Student: The target is the eukaryotic AP complex subunit sigma: MIRFILLQNRQGKTRLAKYYVPLEDSEKHKVEGEVHRLVVNRDPKFTNFVEFRTHKVIYRRYAGLFFAICVDITDNELAYLECIHLFVEILDHFFSNVCELDLVFNFHKVYLILDEFILAGELQETSKKAIIERMGELEKLD

The starting minibinder is: PRHFSKREKRETFDDIARKAPDLSASEIMDFLWFMPRNGIPLDFPAMSPAEFNASAARFRREELQ

Predicted complex (target, then binder):
Amino acid sequence: MIRFILLQNRQGKTRLAKYYVPLEDSEKHKVEGEVHRLVVNRDPKFTNFVEFRTHKVIYRRYAGLFFAICVDITDNELAYLECIHLFVEILDHFFSNVCELDLVFNFHKVYLILDEFILAGELQETSKKAIIERMGELEKLD
Amino acid sequence: PRHFSKREKRETFDDIARKAPDLSASEIMDFLWFMPRNGIPLDFPAMSPAEFNASAARFRREELQ
């Protein structure tokens, strides 16, 4: 089960946050700061996952941004690394070499894309084509 | 909400940099993040200088102090 997803820049500013477990706002700020400190200076030779409290954080750096997913300690890291890769590929489709400015301008669309993958902390869709088609349908309804 | 092209997003960023030269690039990103969450539209071609200055003053007061 996914507990939360964060997208942060190198300075630690959150550009996307989705929590699938209830947390107080003060605790969300603490979590965001702790995750940033764990990943921002981590040696690139180390694995792309790290223990975080009683859970683990799977992360990947892309375009100066850190994508992080917190999951149960027993979950398979490879599945969530592929999830991050897929998410980045879809963002690149919609924004043509996605950058931080695209995410800041279009945060509503980014959350809609994320919700096509994940419902209530569970991966729902793993097909790039299917997600792009659903997003195209949603944009027609706007 | 209207769609912004990559060019329009960059032009908006650059326009903020010219209008508020005290803001760093990181602070401009924070201002762009702040605006829609505080009911300030990203429709810069229509924003008057007075509207911009009021929005930027609010941002400095609430986020940079």
């Amino acid at each position: 089960m996914i507990r939360f997803i964060l997208l942060q820049n190198r300075q630690g500013k959150t550009r996307l946050a989705k929590y699938y477990v209830p947390l107080e706002d003060s605790e969300k700020h603490k979590v965001e700061g702790e995750v940033h400190r764990l990943v921002v200076n981590r040696d690139p030779k180390f694995t792309n996952f790290v223990e975080f409290r009683t859970h683990k954080v799977i992360y990947r750096r892309y375009a100066g941004l850190f994508f992080a997913i917190c999951v149960d300690i027993t979950d398979n890291e490879l599945a969530y690394l592929e999830c991050i890769h897929l998410f980045v590929e879809i963002l690149d489709h919609f924004f043509s070499n996605v950058c931080e400015l695209d995410l800041v301008f279009n945060f509503h669309k980014v959350y809609l894309i994320l919700d096509e993958f994940i419902l209530a902390g569970e991966l729902q869709e793993t097909s790039k084509k299917a997600i792009i088609e659903r997003m195209g349908e949603l944009e027609k309804l706007d | 909400p209207r769609h912004f092209s990559k060019r329009e997003k960059r032009e908006t960023f650059d326009d903020i940099a010219r209008k508020a030269p005290d803001l760093s690039a990181s602070e401009i990103m924070d201002f762009l993040w702040f605006m829609p969450r505080n009911g300030i539209p990203l429709d810069f071609p229509a924003m008057s200088p007075a509207e911009f200055n009021a929005s930027a003053a609010r941002f400095r007061r609430e986020e940079l102090q």

How does it sit?

Tutor: All structures and binding changes here are computed, not measured. From the binder's first helix, Lys6 and Lys9 form salt bridges with target Asp102. From its second, Asp30 pairs with target Lys13 and Arg15, and Trp33 lies against target Thr14, Arg15 and Val104. Both helices cover the target's hydrophobic Leu101 and Phe105.

Student: Besides its salt bridge, binder Lys9 touches target Leu101 and Phe105. Could you tell me whether K9L improves affinity?

Tutor: No, predicted affinity drops sharply, and no reliable pose emerges. A purely hydrophobic side chain may suit this partly charged spot poorly.

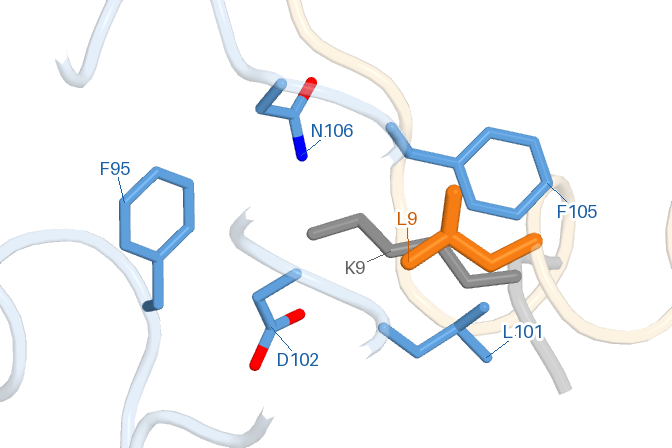
K9L, with the old side chain gray, the new one orange, and target residues including Leu101, Asp102 and Phe105 blue. Dashes in these pictures mark polar contacts in a single prediction; the text goes by what most predictions agree on, which may be fewer bonds.

Student: K9E reverses the charge facing target Asp102. Does it show enhanced affinity over the start?

Tutor: Yes, predicted affinity is enhanced, making this the running best. Glu9 still touches target Leu101 and Phe105, though it sits near the like-charged Asp102. Binder Arg37 leaves target Phe107, while binder Trp33 gains contact with target Glu100 and Leu103, hydrogen-bonding to the former. Better seating of the tryptophan may outweigh the repulsion.

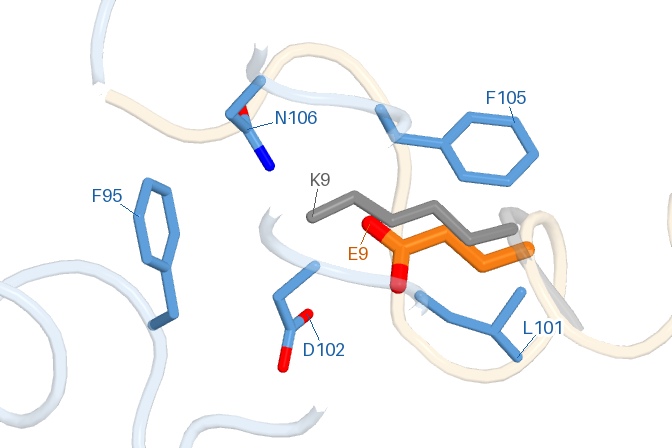
K9E beside target Leu101, Asp102 and Phe105.

Student: Binder Lys6 pairs with target Asp102 and hydrogen-bonds to the target backbone at Phe95 and Ser96. How would K6R fare?

Tutor: Likely worse than the running best. Arginine keeps the salt bridge but meets target Cys99 and the Asn97 backbone instead. The binder shifts, taking its Glu9 and Leu32 off target Phe105, perhaps because the broader guanidinium fits this site poorly.

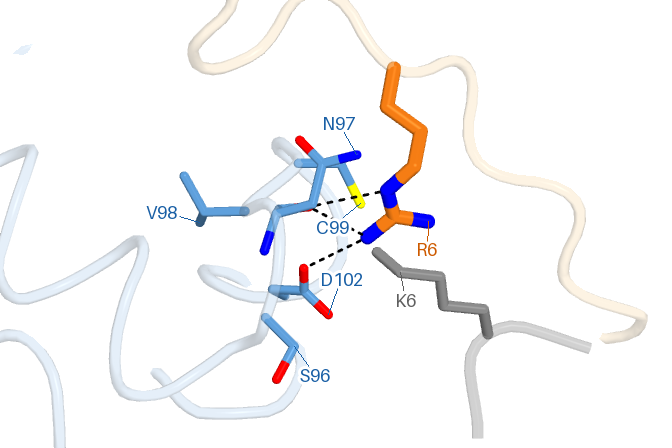
K6R near target Asn97, Cys99 and Asp102, with the old binder laid onto the new pose.

Student: Binder Ser26 grazes target Gln11 and Arg15, and binder Pro36 rests on target Phe107. What is the expected affinity change for S26D/P36A?

Tutor: A large decrease. Asp26 grazes only Gln11, and Ala36 still meets Phe107. The pose moves: binder His3 reaches target Tyr62, Val88 and Glu89, while binder Phe4 leaves target Phe105 and binder Lys6 loses its backbone bonds. This design alone cannot separate the edits.

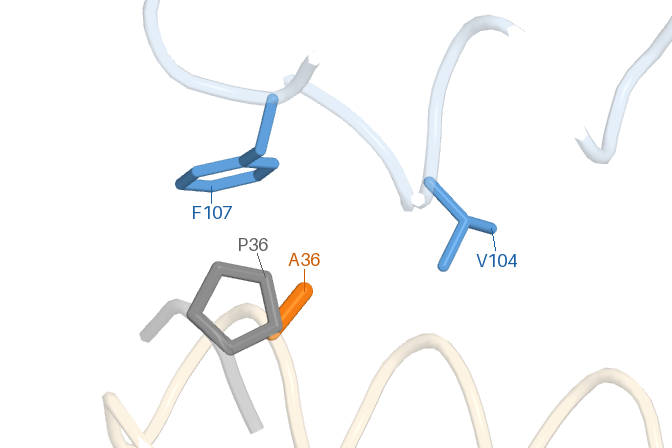
P36A beside target Val104 and Phe107.

Student: What happens to affinity when S26D alone replaces that lightly touching serine in the second helix?

Tutor: Predicted affinity falls steeply, so this edit suffices to do harm. Asp26 brushes target Gln11 and the binder shifts. Its Arg37 regains target Phe107, but its Lys6 loses the backbone bonds and its Leu32 leaves target Phe105. The faint local contacts don't explain why.

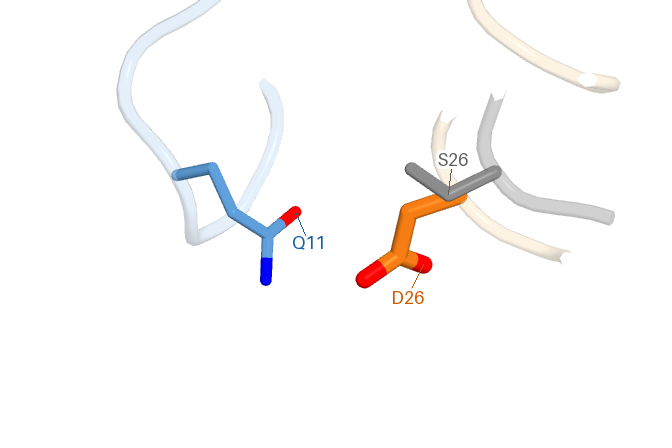
S26D beside target Gln11.

Student: Binder Glu9 lies against target Leu101 and Phe105. Does E9F improve affinity?

Tutor: No, modelled affinity drops greatly, with no dependable placement. As with leucine, hydrophobic neighbours apparently don't make this a site for a hydrophobic residue.

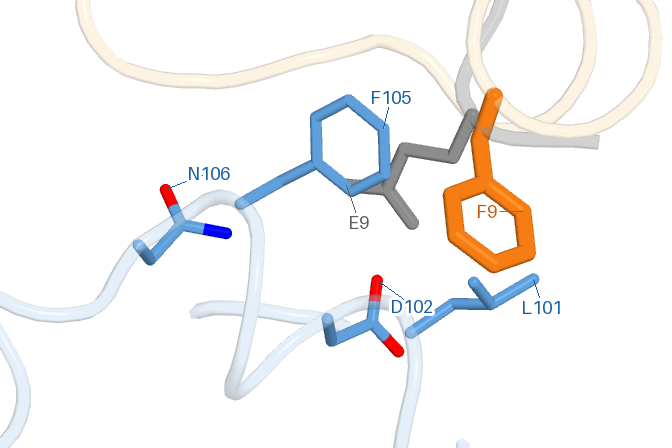
E9F overlaid on the earlier pose, near target Leu101, Asp102 and Phe105.

Student: K6P/E9Q changes both binder residues beside target Asp102. Is affinity enhanced over the running best?

Tutor: No, it is predicted to be much diminished, and the pose is uncertain. Proline lacks lysine's charged tip and may disturb the helix, but glutamine could contribute too.

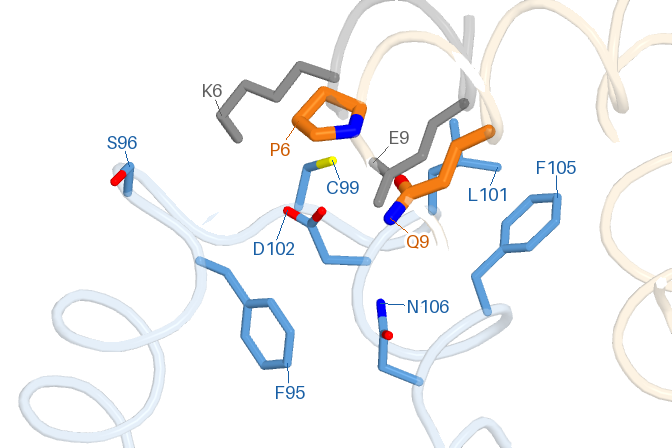
K6P/E9Q near target Phe95, Ser96, Asp102 and Phe105.

Student: Binder Asp30 forms a salt bridge with target Arg15. Were the binder to carry D30S, how would it fare?

Tutor: Likely far worse, with no convincing pose. Neutral serine cannot form that charge pair, which probably anchors the second helix.

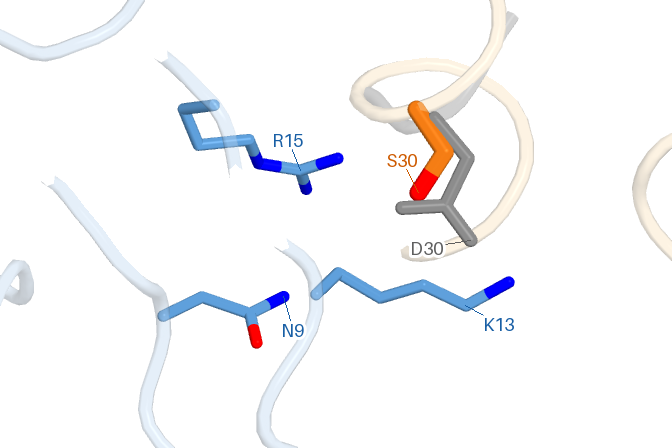
D30S overlaid on the earlier pose, near target Lys13 and Arg15.

Student: What change is expected for D30M/P36A, which replaces the partners of target Arg15 and Phe107?

Tutor: A large decrease in predicted affinity, without a trustworthy pose. Losing the salt bridge would fit the serine result, though neither edit is isolated here.

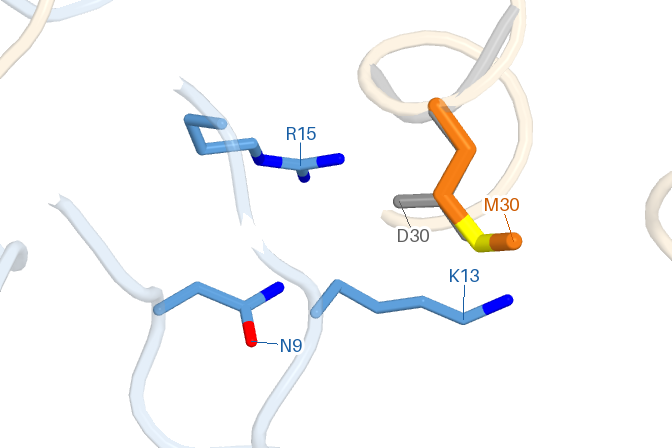
D30M overlaid on the earlier pose, near target Asn9, Lys13 and Arg15.

Student: Binder Arg10, in the first helix, skims target Leu101, and binder Glu63, in the third, skims target Lys13. What happens with R10I/E63D?

Tutor: Computed affinity falls sharply, and the binder cannot be placed reliably. Such light contacts explain neither the loss nor which edit causes it.

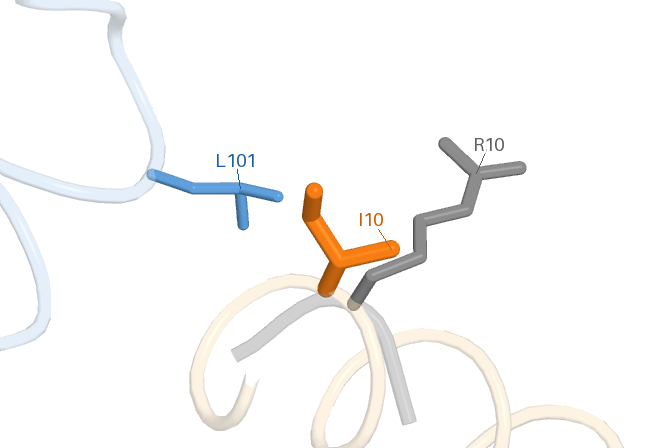
R10I overlaid on the earlier pose, beside target Leu101.

Student: Could you tell me whether K6T improves affinity? It replaces the lysine holding target Asp102 and the nearby backbone.

Tutor: No, predicted affinity drops steeply, leaving no clear pose. Threonine is short and neutral. Taken with arginine, it suggests that both charge and shape matter here.

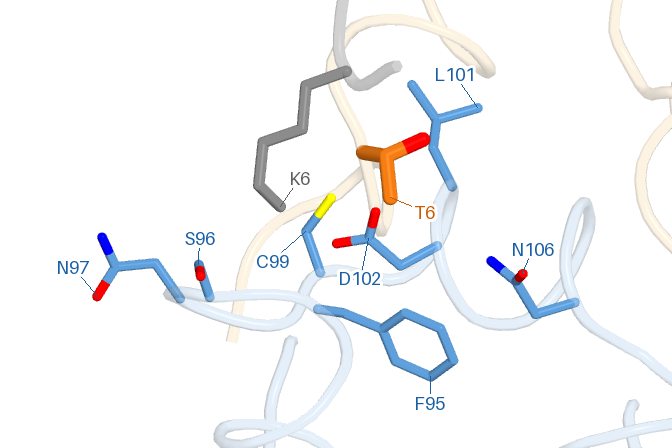
K6T overlaid on the earlier pose, near target Phe95, Ser96 and Asp102.

Student: Binder Trp33 contacts target Arg15, Leu103 and Val104, as well as its hydrogen-bond partner Glu100. Does W33N enhance affinity?

Tutor: No, modelled affinity is diminished. Asn33 only brushes target Thr14, Arg15 and Val104. Binder Glu9 gains a hydrogen bond to target Asn106, but binder Arg37 loses one to the target's Thr14 backbone, and binder Leu42 leaves Val104. Asparagine is probably too small to fill the indole's space.

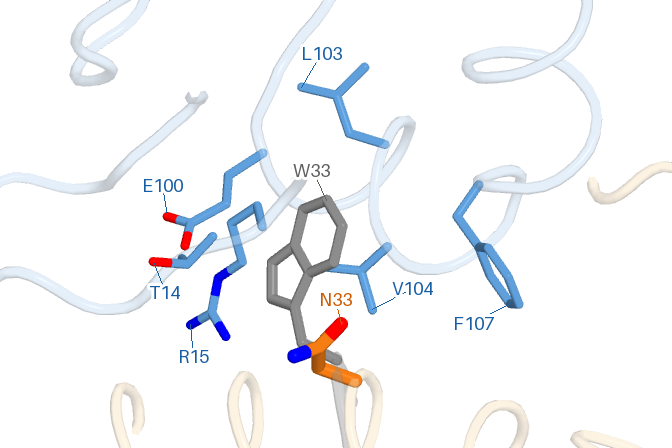
W33N among target Arg15, Glu100, Leu103 and Val104.

Student: Binder Asp15, in the first helix, has no lasting target contact. How would D15L fare?

Tutor: Likely better, and it joins K9E in the running best. Leu15 has no lasting contact either, so the interface offers no direct explanation. Leucine favors helices more than aspartate does and may steady the fold.

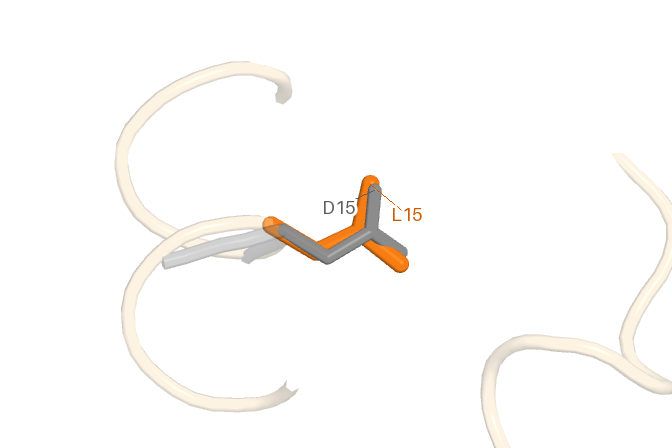
D15L, with no target residue close enough to draw.

Student: Binder Glu9 now touches target Leu101, Asp102 and Phe105, and hydrogen-bonds to the Asp102 backbone. What is the expected affinity change for E9K?

Tutor: A large decrease. Lysine restores the Asp102 salt bridge, and binder Asp30 regains target Lys13. However, binder Trp33 loses target Glu100, and binder Leu32 loses target Val104. This again suggests that seating the second helix matters more than these extra charge pairs.

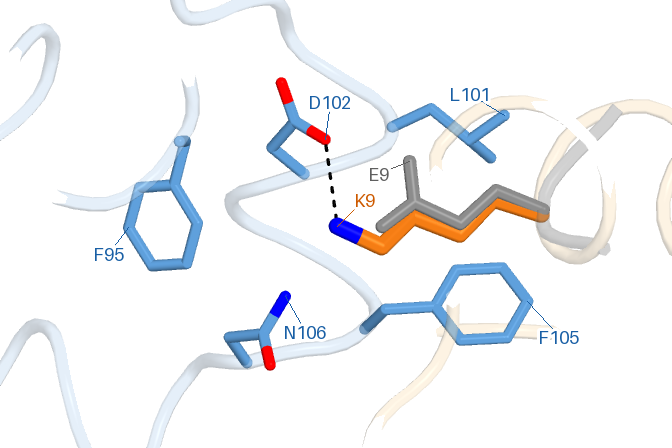
E9K beside target Leu101, Asp102 and Phe105.

Student: Binder Pro36 meets target Phe107, while binder Phe44, in a loop, makes no consistent target contact. What happens with P36A/F44V?

Tutor: Predicted affinity rises, and both edits enter the running best. Ala36 keeps the Phe107 contact, Val44 stays off the interface, and binder Arg37 loses hydrogen bonds to the target backbone at Thr14 and Arg15. Replacing proline might regularize the second helix, but neither edit can be credited alone.

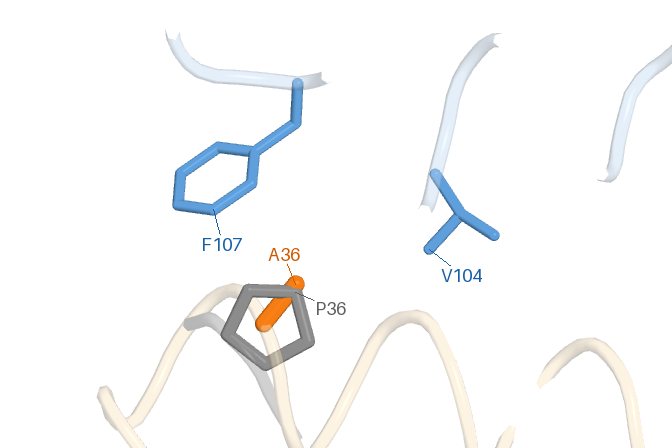
P36A beside target Val104 and Phe107.

Student: Binder Phe4, in the opening loop, leans on target Phe105. Does F4A improve affinity?

Tutor: No, predicted affinity is about steady, so the running best keeps Phe4. Alanine still reaches Phe105, suggesting that the ring adds little.

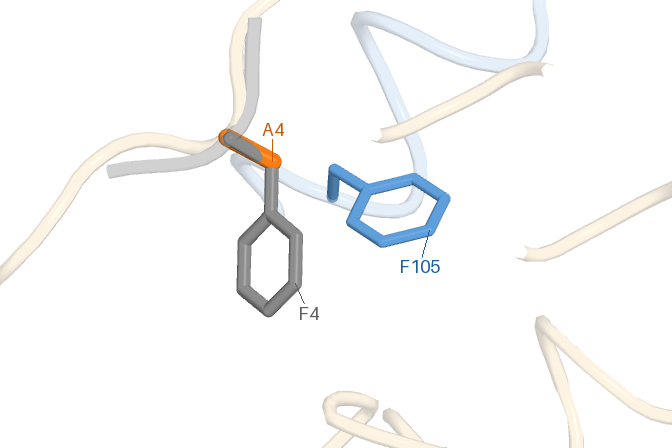
F4A beside target Phe105.

Student: Binder Met29 lies against target Glu100 and Leu101, and binder Asp30 pairs with target Arg15. Does M29S/D30R show enhanced affinity?

Tutor: No, computed affinity is greatly diminished, with no credible pose. Serine would offer less packing and arginine would face a positive patch, so either could be responsible.

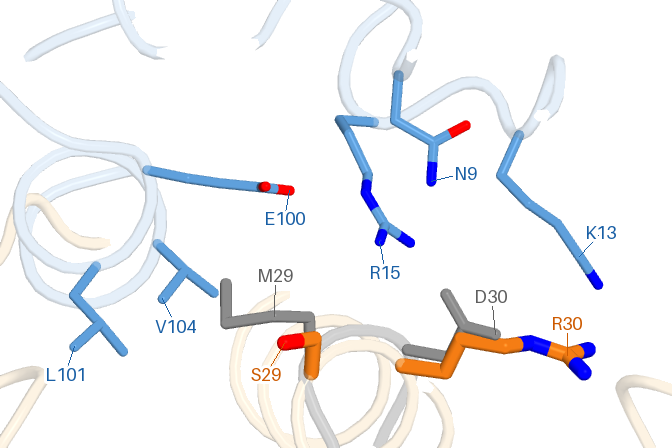
M29S/D30R overlaid on the earlier pose, near target Lys13, Arg15, Glu100 and Leu101.

Student: Binder Ala20 sits in a loop without persistent target contact. How would A20L fare?

Tutor: Likely far worse than the running best, and its placement is unresolved. Contacts don't account for this, though a larger side chain might crowd the turn between the helices.

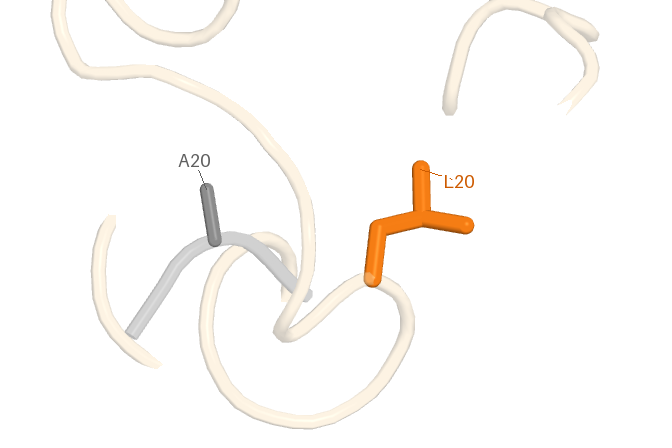
A20L overlaid on the earlier pose, with no target residue close enough to draw.

Student: Which design comes out best overall?

Tutor: K9E/D15L/P36A/F44V, which has a confidently modelled interface and is predicted to bind far better than the start: PRHFSKREERETFDLIARKAPDLSASEIMDFLWFMARNGIPLDVPAMSPAEFNASAARFRREELQ

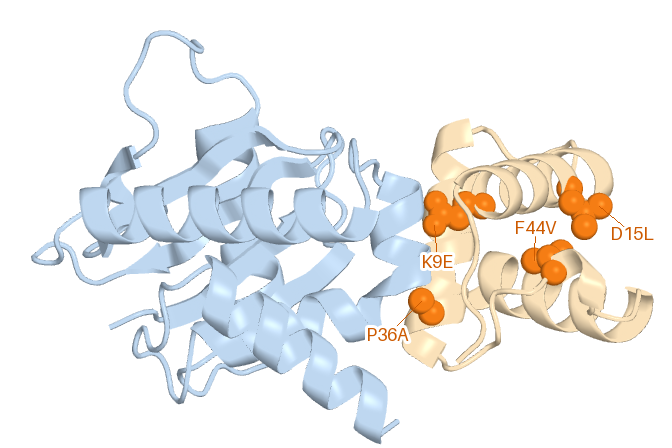
The final complex, with the target pale blue, the binder pale orange, and side chains that differ from the start as orange spheres.

Student: So what does this target want from a binder?

Tutor: The predictions favor covering target Leu101, Val104, Phe105 and Phe107 with mostly hydrophobic side chains, here binder Thr12, Phe13, Met29, Leu32, Trp33, Ala36 and Leu42. At position 33, they prefer a large ring that can also hydrogen-bond.

Around that patch, they favor lysine at binder position 6 for target Asp102 and the nearby backbone, aspartate at 30 for target Arg15, and glutamate at 9 despite its acidic neighbour. Binder Leu15 and the Ala36/Val44 pair also help, possibly through the fold.

They argue against leucine, phenylalanine or lysine at binder position 9, aspartate at 26, leucine at 20, and giving up the binder's Lys6, Asp30 or Trp33.